Designing a helical minibinder against a GyrI-like protein

The target is a GyrI-like domain-containing protein from Spirosoma, possibly a single domain of it.

Target sequence: MTTDAQVQPLTLVPKTIPPFTALVSSLRTTLKRLHECEPVMQALYGEAARLNLIINGPSQWHYTGASGDDNQEFQLDVVLPIQQTGAPSEVCSYKELPGFSCVSHVYTGPWTDMPAVYDRVFAQFYRDGYTEGNIVREIHTVVDMNDPAKCVTEVQVGIIR

Starting binder, 81 residues in three helices: QEIDFERAYRNMERAMKKALREHGVDPDDFDWEDMQRMFRRFVRRLLRNARGGNDDQIFRLALEGFFIFMYRRLIDYIRKR

Predicted starting complex, target first:
């Protein structure tokens, strides 16, 4: 159990993320039910293969309307950046994602620590005086299946100006 | 650039078992047969859908996606115990 007084500080980096094109598959879920994303992932990567898309960035998970309440329903988008749209898909959506004002933290380490990472990020977010927007983006920059300690994950918390 | 999906799965499972042990959870309590069935179904869909060209990139990213999913299942499992 971590209180704000016991949470180690970290530096949040302000960023403006440019717009980009993506293939997206989505579901409404909760933090406790994230395992439900398996069909969404199968659809996303299966369609990327069928459409022969050129992927031009790491995958991302976007959480819209999530909160610290594990039972709060929110939209999860599983996002695959692409160079350009291809033929139509009946199971995934092409999206032009907008510019995104956020603060960023880059974490190196295993995913089992991600809940603690989010605790530290949000504790610092509020200490820095930011007002939370509706979206958190999780960027899977490096996924090392042989050495999880080398994984790199960027957390981008949307802000309201 | 032939991807060995079964070797990739074994590497991912090894990493997950290590993570379970590090959190005091007996790896043998987890349903690895179910996870492997999901993985094989996932790969079967990829191979059925493949059209050439970019398959190698897409397959590597798909393996990364499945690894992230495995971690999410693992985190949920650890927290329920």
């Amino acid at each position: 159990m971590t209180t704000d007084a016991q949470v180690q500080p970290l530096t949040l980096v302000p960023k403006t993320i440019p717009p980009f094109t993506a293939l997206v598959s989505s579901l409404r879920t909760t933090l406790k039910r994230l395992h439900e994303c398996e069909p969404v992932m199968q659809a996303l990567y299966g369609e990327a293969a069928r459409l022969n898309l050129i992927i031009n960035g790491p995958s991302q998970w976007h959480y819209t309307g999530a909160s610290g309440d594990d039972n709060q329903e929110f939209q999860l988008d599983v996002v695959l950046p692409i160079q350009q749209t291809g033929a139509p898909s009946e199971v995934c959506s092409y999206k032009e994602l907008p510019g995104f004002s956020c603060v960023s933290h880059v974490y190196t380490g295993p995913w089992t620590d991600m809940p603690a990472v989010y605790d530290r990020v949000f504790a610092q977010f509020y200490r820095d005086g930011y007002t939370e927007g509706n979206i958190v983006r999780e960027i899977h920059t490096v996924v090392d299946m042989n050495d999880p300690a080398k994984c790199v994950t960027e957390v981008q918390v949307g802000i309201i100006r | 650039q032939e991807i060995d999906f079964e070797r990739a799965y074994r590497n991912m499972e090894r990493a997950m078992k290590k993570a379970l042990r590090e959190h005091g959870v007996d790896p043998d309590d987890f349903d690895w047969e179910d996870m492997q069935r999901m993985f094989r179904r996932f790969v079967r869909r990829l191979l059925r859908n493949a059209r050439g060209g970019n398959d190698d990139q897409i397959f590597r990213l798909a393996l990364e996606g499945f690894f992230i999913f495995m971690y999410r299942r693992l985190i949920d499992y650890i927290r329920k115990r």

The site includes a target helix running through Glu38, Gln42 and Tyr45, a hydrophobic patch around Trp61 and Trp111 with Glu138 nearby, and loops bearing Ile55 and Met145. All structures and outcomes here are computed and may not reflect real binding. Each candidate mutates the baseline, the best binder so far.

What happens when the binder changes lysine 18 to arginine, arginine 45 to valine, tyrosine 71 to phenylalanine and arginine 72 to lysine?

Prediction: The candidate scores above the start and becomes the baseline. On the third helix, Lys72 preserves arginine's salt bridge to target Glu138 and hydrogen bond to Tyr63. Phe71 still meets target Trp111, Thr112 and Pro148, suggesting the hydroxyl is dispensable. No single mutation can be credited.

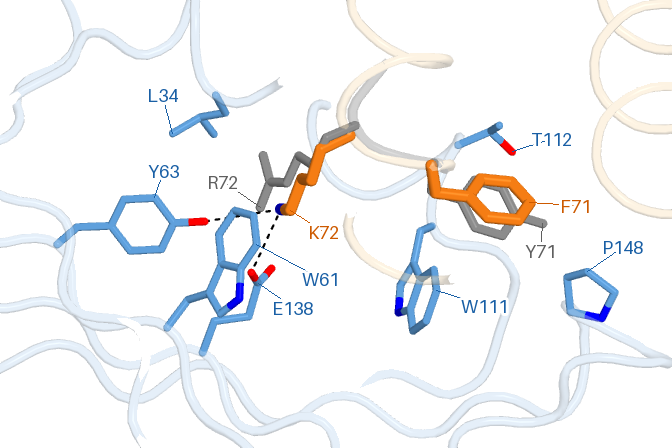
Arginine 72 to lysine and tyrosine 71 to phenylalanine, with old side chains gray, new ones orange, and target residues including Trp111 and Glu138 blue. Each close-up shows one of several predicted models, with close polar atoms joined by dashes; some don't hold up in repeat predictions, and the text doesn't count them.

What about asparagine 49 to glutamate, isoleucine 58 to tyrosine, alanine 62 to threonine and isoleucine 75 to valine?

Prediction: The calculation strongly disfavors them. Glu49, ending the second helix, loses a hydrogen bond to target Gly46 and approaches the like-charged Glu47. Binder residues 42, 46 and 62 loosen or lose their hold on target Tyr45, perhaps outweighing Tyr58's new hydrogen bonds.

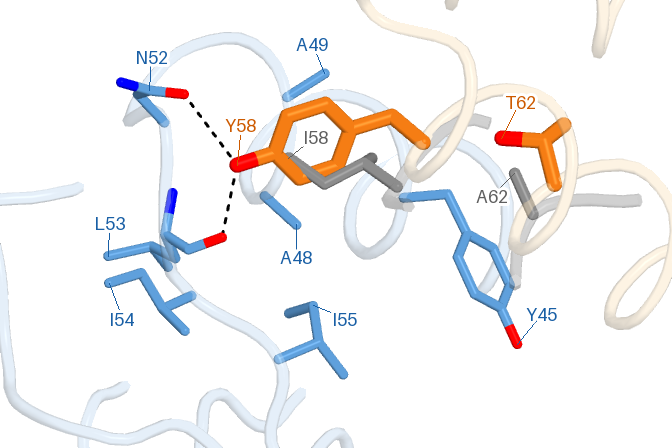
Isoleucine 58 to tyrosine and alanine 62 to threonine, near target Tyr45 and Asn52.

How does the binder fare with phenylalanine 42 to isoleucine, alanine 62 to proline, glutamate 64 to arginine and aspartate 76 to asparagine?

Prediction: It scores far below the baseline, with no reliable placement on the target. Binder Phe42 and Ala62 both lay against target Tyr45, and proline may distort the third helix.

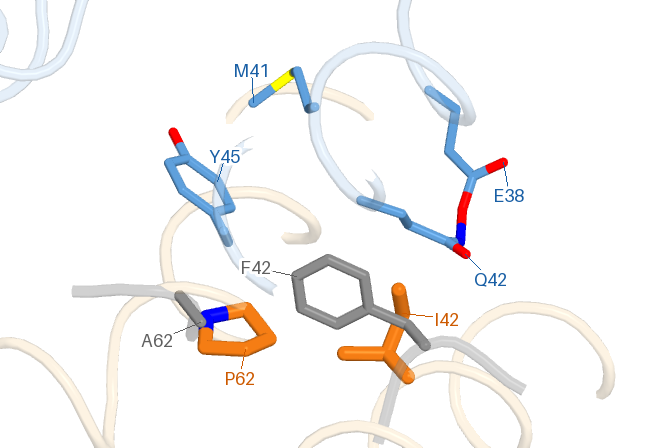
Phenylalanine 42 to isoleucine and alanine 62 to proline, near target Gln42 and Tyr45.

What follows from phenylalanine 42 to serine, isoleucine 58 to valine, phenylalanine 69 to arginine and arginine 73 to glutamine?

Prediction: A weaker binder is expected. Ser42 and Arg69 make polar links to target Glu38, but Ser42 gives up packing on Met41 and Tyr45, and Gln73 leaves His35. Exposed polar bonds may repay lost aromatic packing poorly.

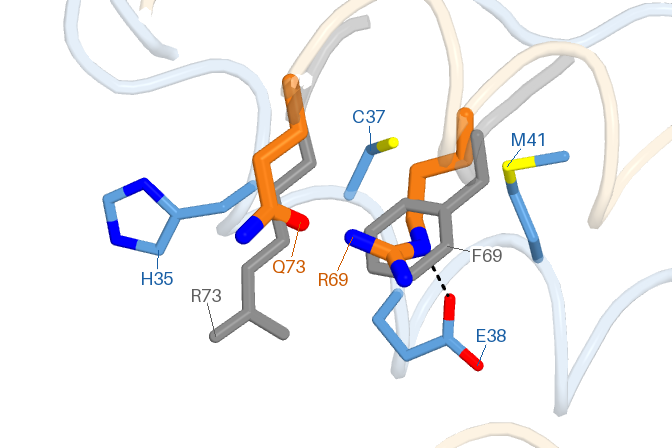
Phenylalanine 69 to arginine and arginine 73 to glutamine, near target His35 and Glu38.

Suppose the mutations are methionine 12 to glutamine, phenylalanine 67 to tryptophan, lysine 72 to tyrosine and arginine 73 to phenylalanine?

Prediction: The predicted effect is negative. Trp67 additionally reaches target Val143 and Pro148, but neutral Tyr72 trades the Glu138 salt bridge for a hydrogen bond and loses the link to Tyr63, a plausible cost.

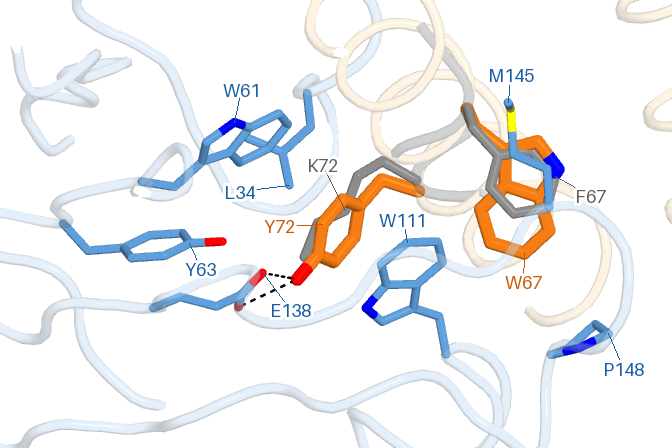
Lysine 72 to tyrosine and phenylalanine 67 to tryptophan, near target Trp111 and Glu138.

What comes of asparagine 11 to leucine, leucine 46 to proline, phenylalanine 67 to tryptophan and phenylalanine 71 to lysine?

Prediction: They are predicted to impair binding severely. Leu11, on the first helix, cannot hydrogen-bond to target Asn146. Lys71 puts charge beside target Trp111 and loses Thr112 and Pro148, while Pro46 may strain the second helix.

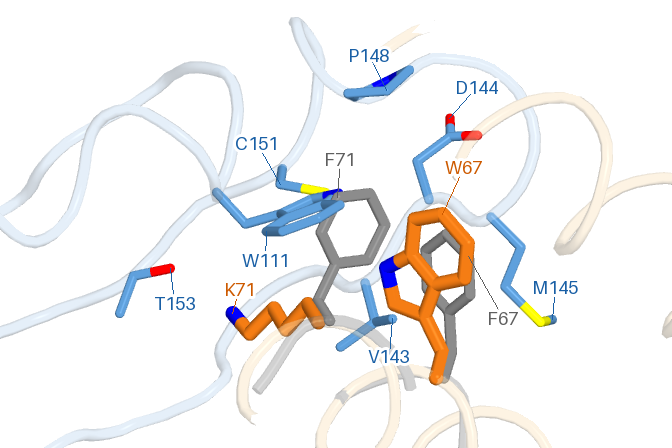
Phenylalanine 67 to tryptophan and phenylalanine 71 to lysine, near target Trp111 and Pro148.

And valine 45 to alanine, asparagine 49 to glycine, glutamine 57 to arginine and leucine 61 to histidine?

Prediction: The candidate scores about level, so the baseline stays. Gly49 replaces a hydrogen bond to target Gly46 with a backbone bond to Arg50. His61 still touches target Ile55, whereas Arg57 lets go of it. Gains and losses may cancel.

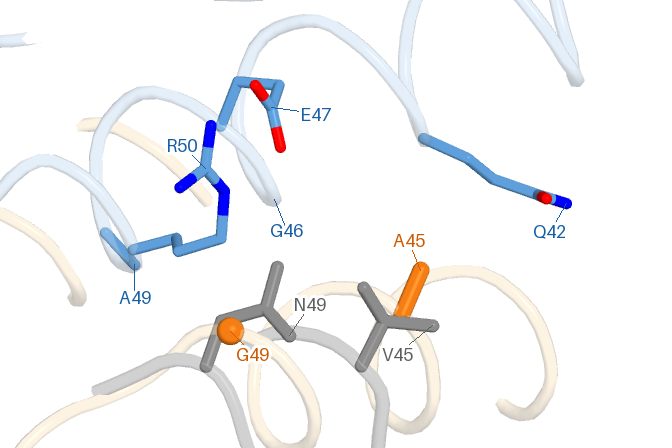
Asparagine 49 to glycine and valine 45 to alanine, near target Gln42 and Arg50.

How do arginine 18 to tyrosine, phenylalanine 42 to isoleucine, valine 45 to isoleucine and glycine 52 to tryptophan compare?

Prediction: A much weaker binder is expected. Ile42 retains target Gln42 but lacks the ring's reach to Met41 and Tyr45. Neither Tyr18 nor the loop's Trp52 finds a lasting partner.

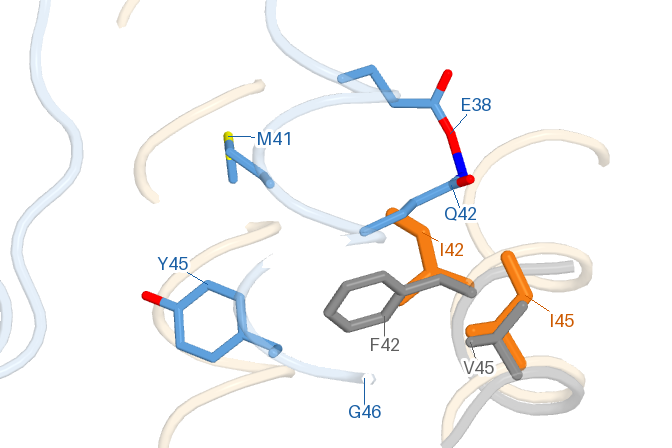
Phenylalanine 42 to isoleucine and valine 45 to isoleucine, near target Gln42 and Tyr45.

What is the effect of asparagine 49 to isoleucine, phenylalanine 67 to isoleucine, isoleucine 68 to glutamine and phenylalanine 69 to glutamine?

Prediction: The predicted effect is strongly negative, and the binder's position becomes uncertain. Its Ile68 rested on target Trp61, Trp111 and His140, flanked by two phenylalanines. Glutamines probably suit this hydrophobic surface poorly.

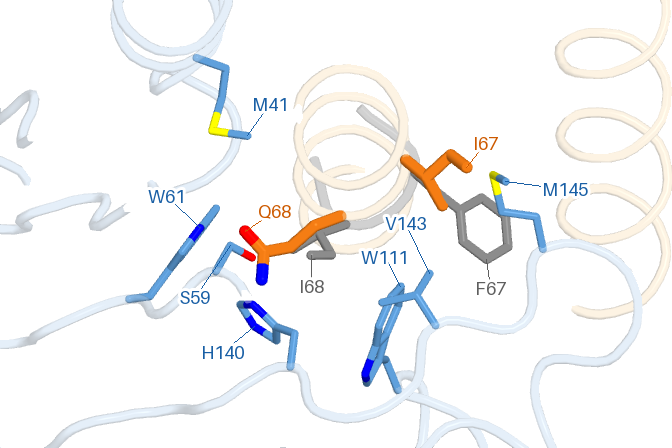
Isoleucine 68 to glutamine and phenylalanine 67 to isoleucine, laid onto the baseline's pose near target Trp61 and Trp111.

What about asparagine 49 to glycine, leucine 61 to histidine, methionine 70 to serine and arginine 73 to leucine?

Prediction: These are predicted to improve binding and join the baseline. Gly49 again bonds to target Arg50's backbone, and nonpolar Leu73 adds target Leu34 to the His35 contact. Binder position 70 stays off the interface. Gly49 and His61 appeared in the level candidate, so Leu73, Ser70 or keeping Val45 and Gln57 could explain the difference.

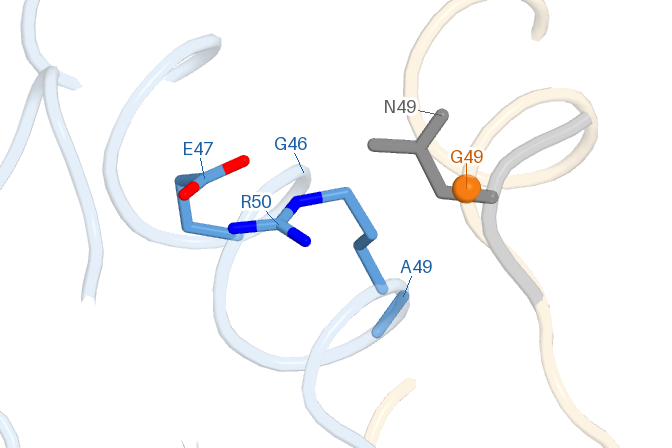
Asparagine 49 to glycine, near target Gly46 and Arg50.

Where do phenylalanine 42 to proline, phenylalanine 67 to methionine, phenylalanine 69 to tyrosine and isoleucine 75 to phenylalanine lead?

Prediction: The result scores far below the new baseline. Pro42 leaves the target helix, and both Met67 and Phe75 lose target Trp111. Tyr69's new hydrogen bonds to the target backbone apparently cannot compensate.

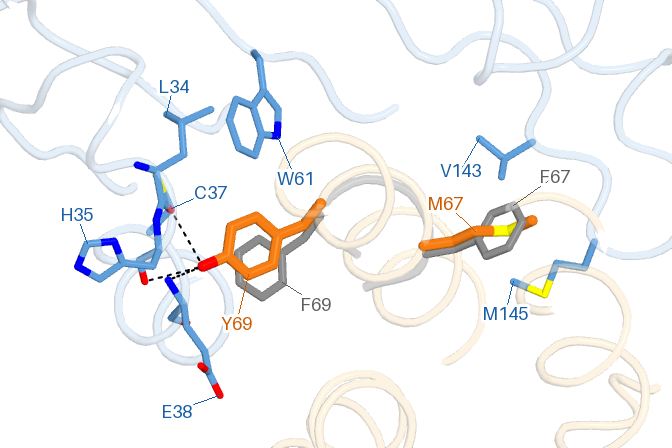
Phenylalanine 69 to tyrosine and phenylalanine 67 to methionine, near target Glu38 and Met145.

How does the binder respond to alanine 50 to leucine, glutamate 64 to tyrosine, phenylalanine 67 to tyrosine and leucine 73 to tyrosine?

Prediction: The calculation disfavors this set. Tyr64 gains target Met145, but Tyr67 loses Val143 and Tyr73 loses Leu34. The binder loop beside Leu50 also sheds hydrogen bonds to target Asn52, so the cost may be spread out.

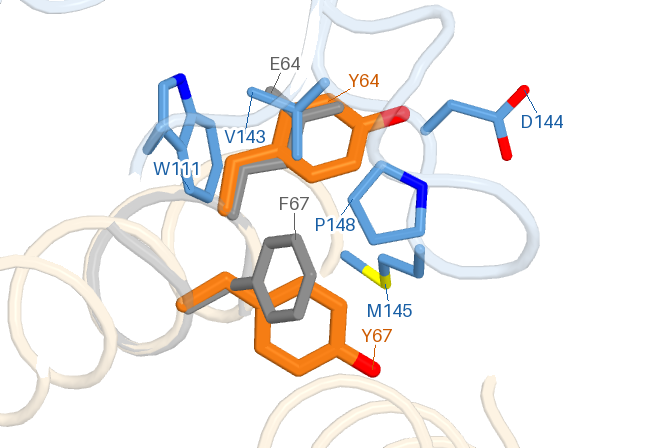
Phenylalanine 67 to tyrosine and glutamate 64 to tyrosine, near target Val143 and Met145.

What if the mutations are methionine 38 to leucine, valine 45 to alanine, phenylalanine 69 to leucine and leucine 73 to phenylalanine?

Prediction: They are predicted to impair binding. Smaller Leu69 no longer reaches target His35 or Trp61, and Phe73 misses Leu34. Shape seems to matter here alongside hydrophobicity.

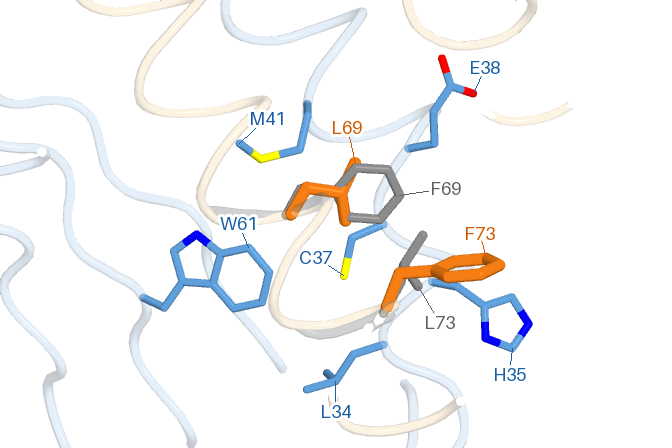
Phenylalanine 69 to leucine and leucine 73 to phenylalanine, near target Leu34, His35 and Trp61.

What happens with alanine 62 to tyrosine, leucine 63 to isoleucine, phenylalanine 67 to tyrosine and lysine 72 to tyrosine?

Prediction: The calculation heavily disfavors them. Tyr72 again forfeits the salt bridge to target Glu138. Bulky Tyr62 may crowd target Tyr45, which loses contact with binder Leu46.

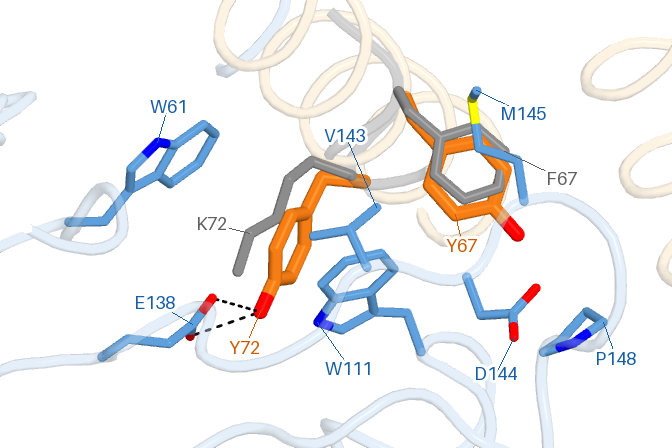
Lysine 72 to tyrosine and phenylalanine 67 to tyrosine, near target Trp111 and Glu138.

And phenylalanine 42 to methionine, glutamine 57 to methionine, glutamate 64 to aspartate and leucine 73 to alanine?

Prediction: This candidate scores below the baseline. Met42 only grazes target Gln42, and short Ala73 reaches neither Leu34 nor His35. Met57 swaps hydrogen bonds to the target's loop backbone for packing on Ile54 and Ile55.

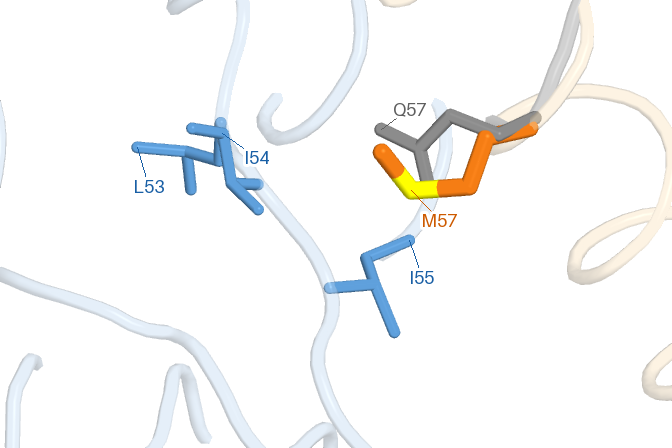
Glutamine 57 to methionine, near target Leu53, Ile54 and Ile55.

What follows from alanine 50 to tryptophan, isoleucine 58 to phenylalanine, histidine 61 to isoleucine and lysine 72 to leucine?

Prediction: A far weaker binder is expected. Leu72 still touches target Trp61 but cannot pair with Glu138 or Tyr63, probably leaving them short of a polar partner. Phe58 loses target Asn52, and Trp50 adds little contact.

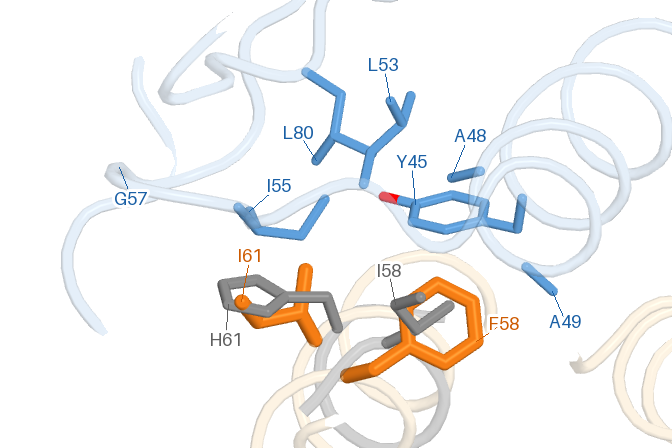
Isoleucine 58 to phenylalanine and histidine 61 to isoleucine, near target Ala48, Ala49 and Ile55.

The best design combines the first and tenth candidates' mutations. It scores above the start and has a confidently modelled interface.

Final sequence: QEIDFERAYRNMERAMKRALREHGVDPDDFDWEDMQRMFRRFVRVLLRGARGGNDDQIFRHALEGFFIFSFKLLIDYIRKR

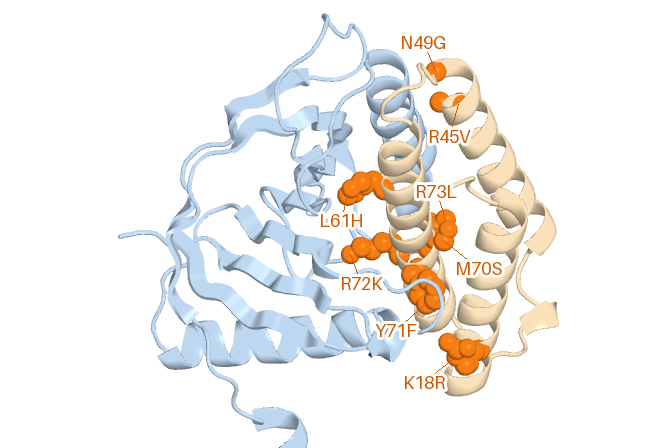
The final complex, with the target pale blue, the binder pale orange and side chains differing from the start as orange spheres.

Since mutations came in groups, preferences at single positions are inferences. The predictions favor a hydrophobic third helix: Phe67, Ile68, Phe71 and Ile75 around target Trp111, Phe69 spanning target His35 to Trp61, and Leu73 against target Leu34. Within that face, binder position 72 seems to need a positive side chain, here lysine, for target Glu138 and Tyr63. Target Tyr45 appears best served by the binder's aromatic Phe42 and small Ala62, and the neighboring target loop by hydrogen bonds from binder Asn54 and Gln57.

The predictions argue against helix prolines, glutamate near target Glu47, added bulk at binder position 62, and replacing phenylalanines 42, 67 or 69, even when the substitute makes new contacts.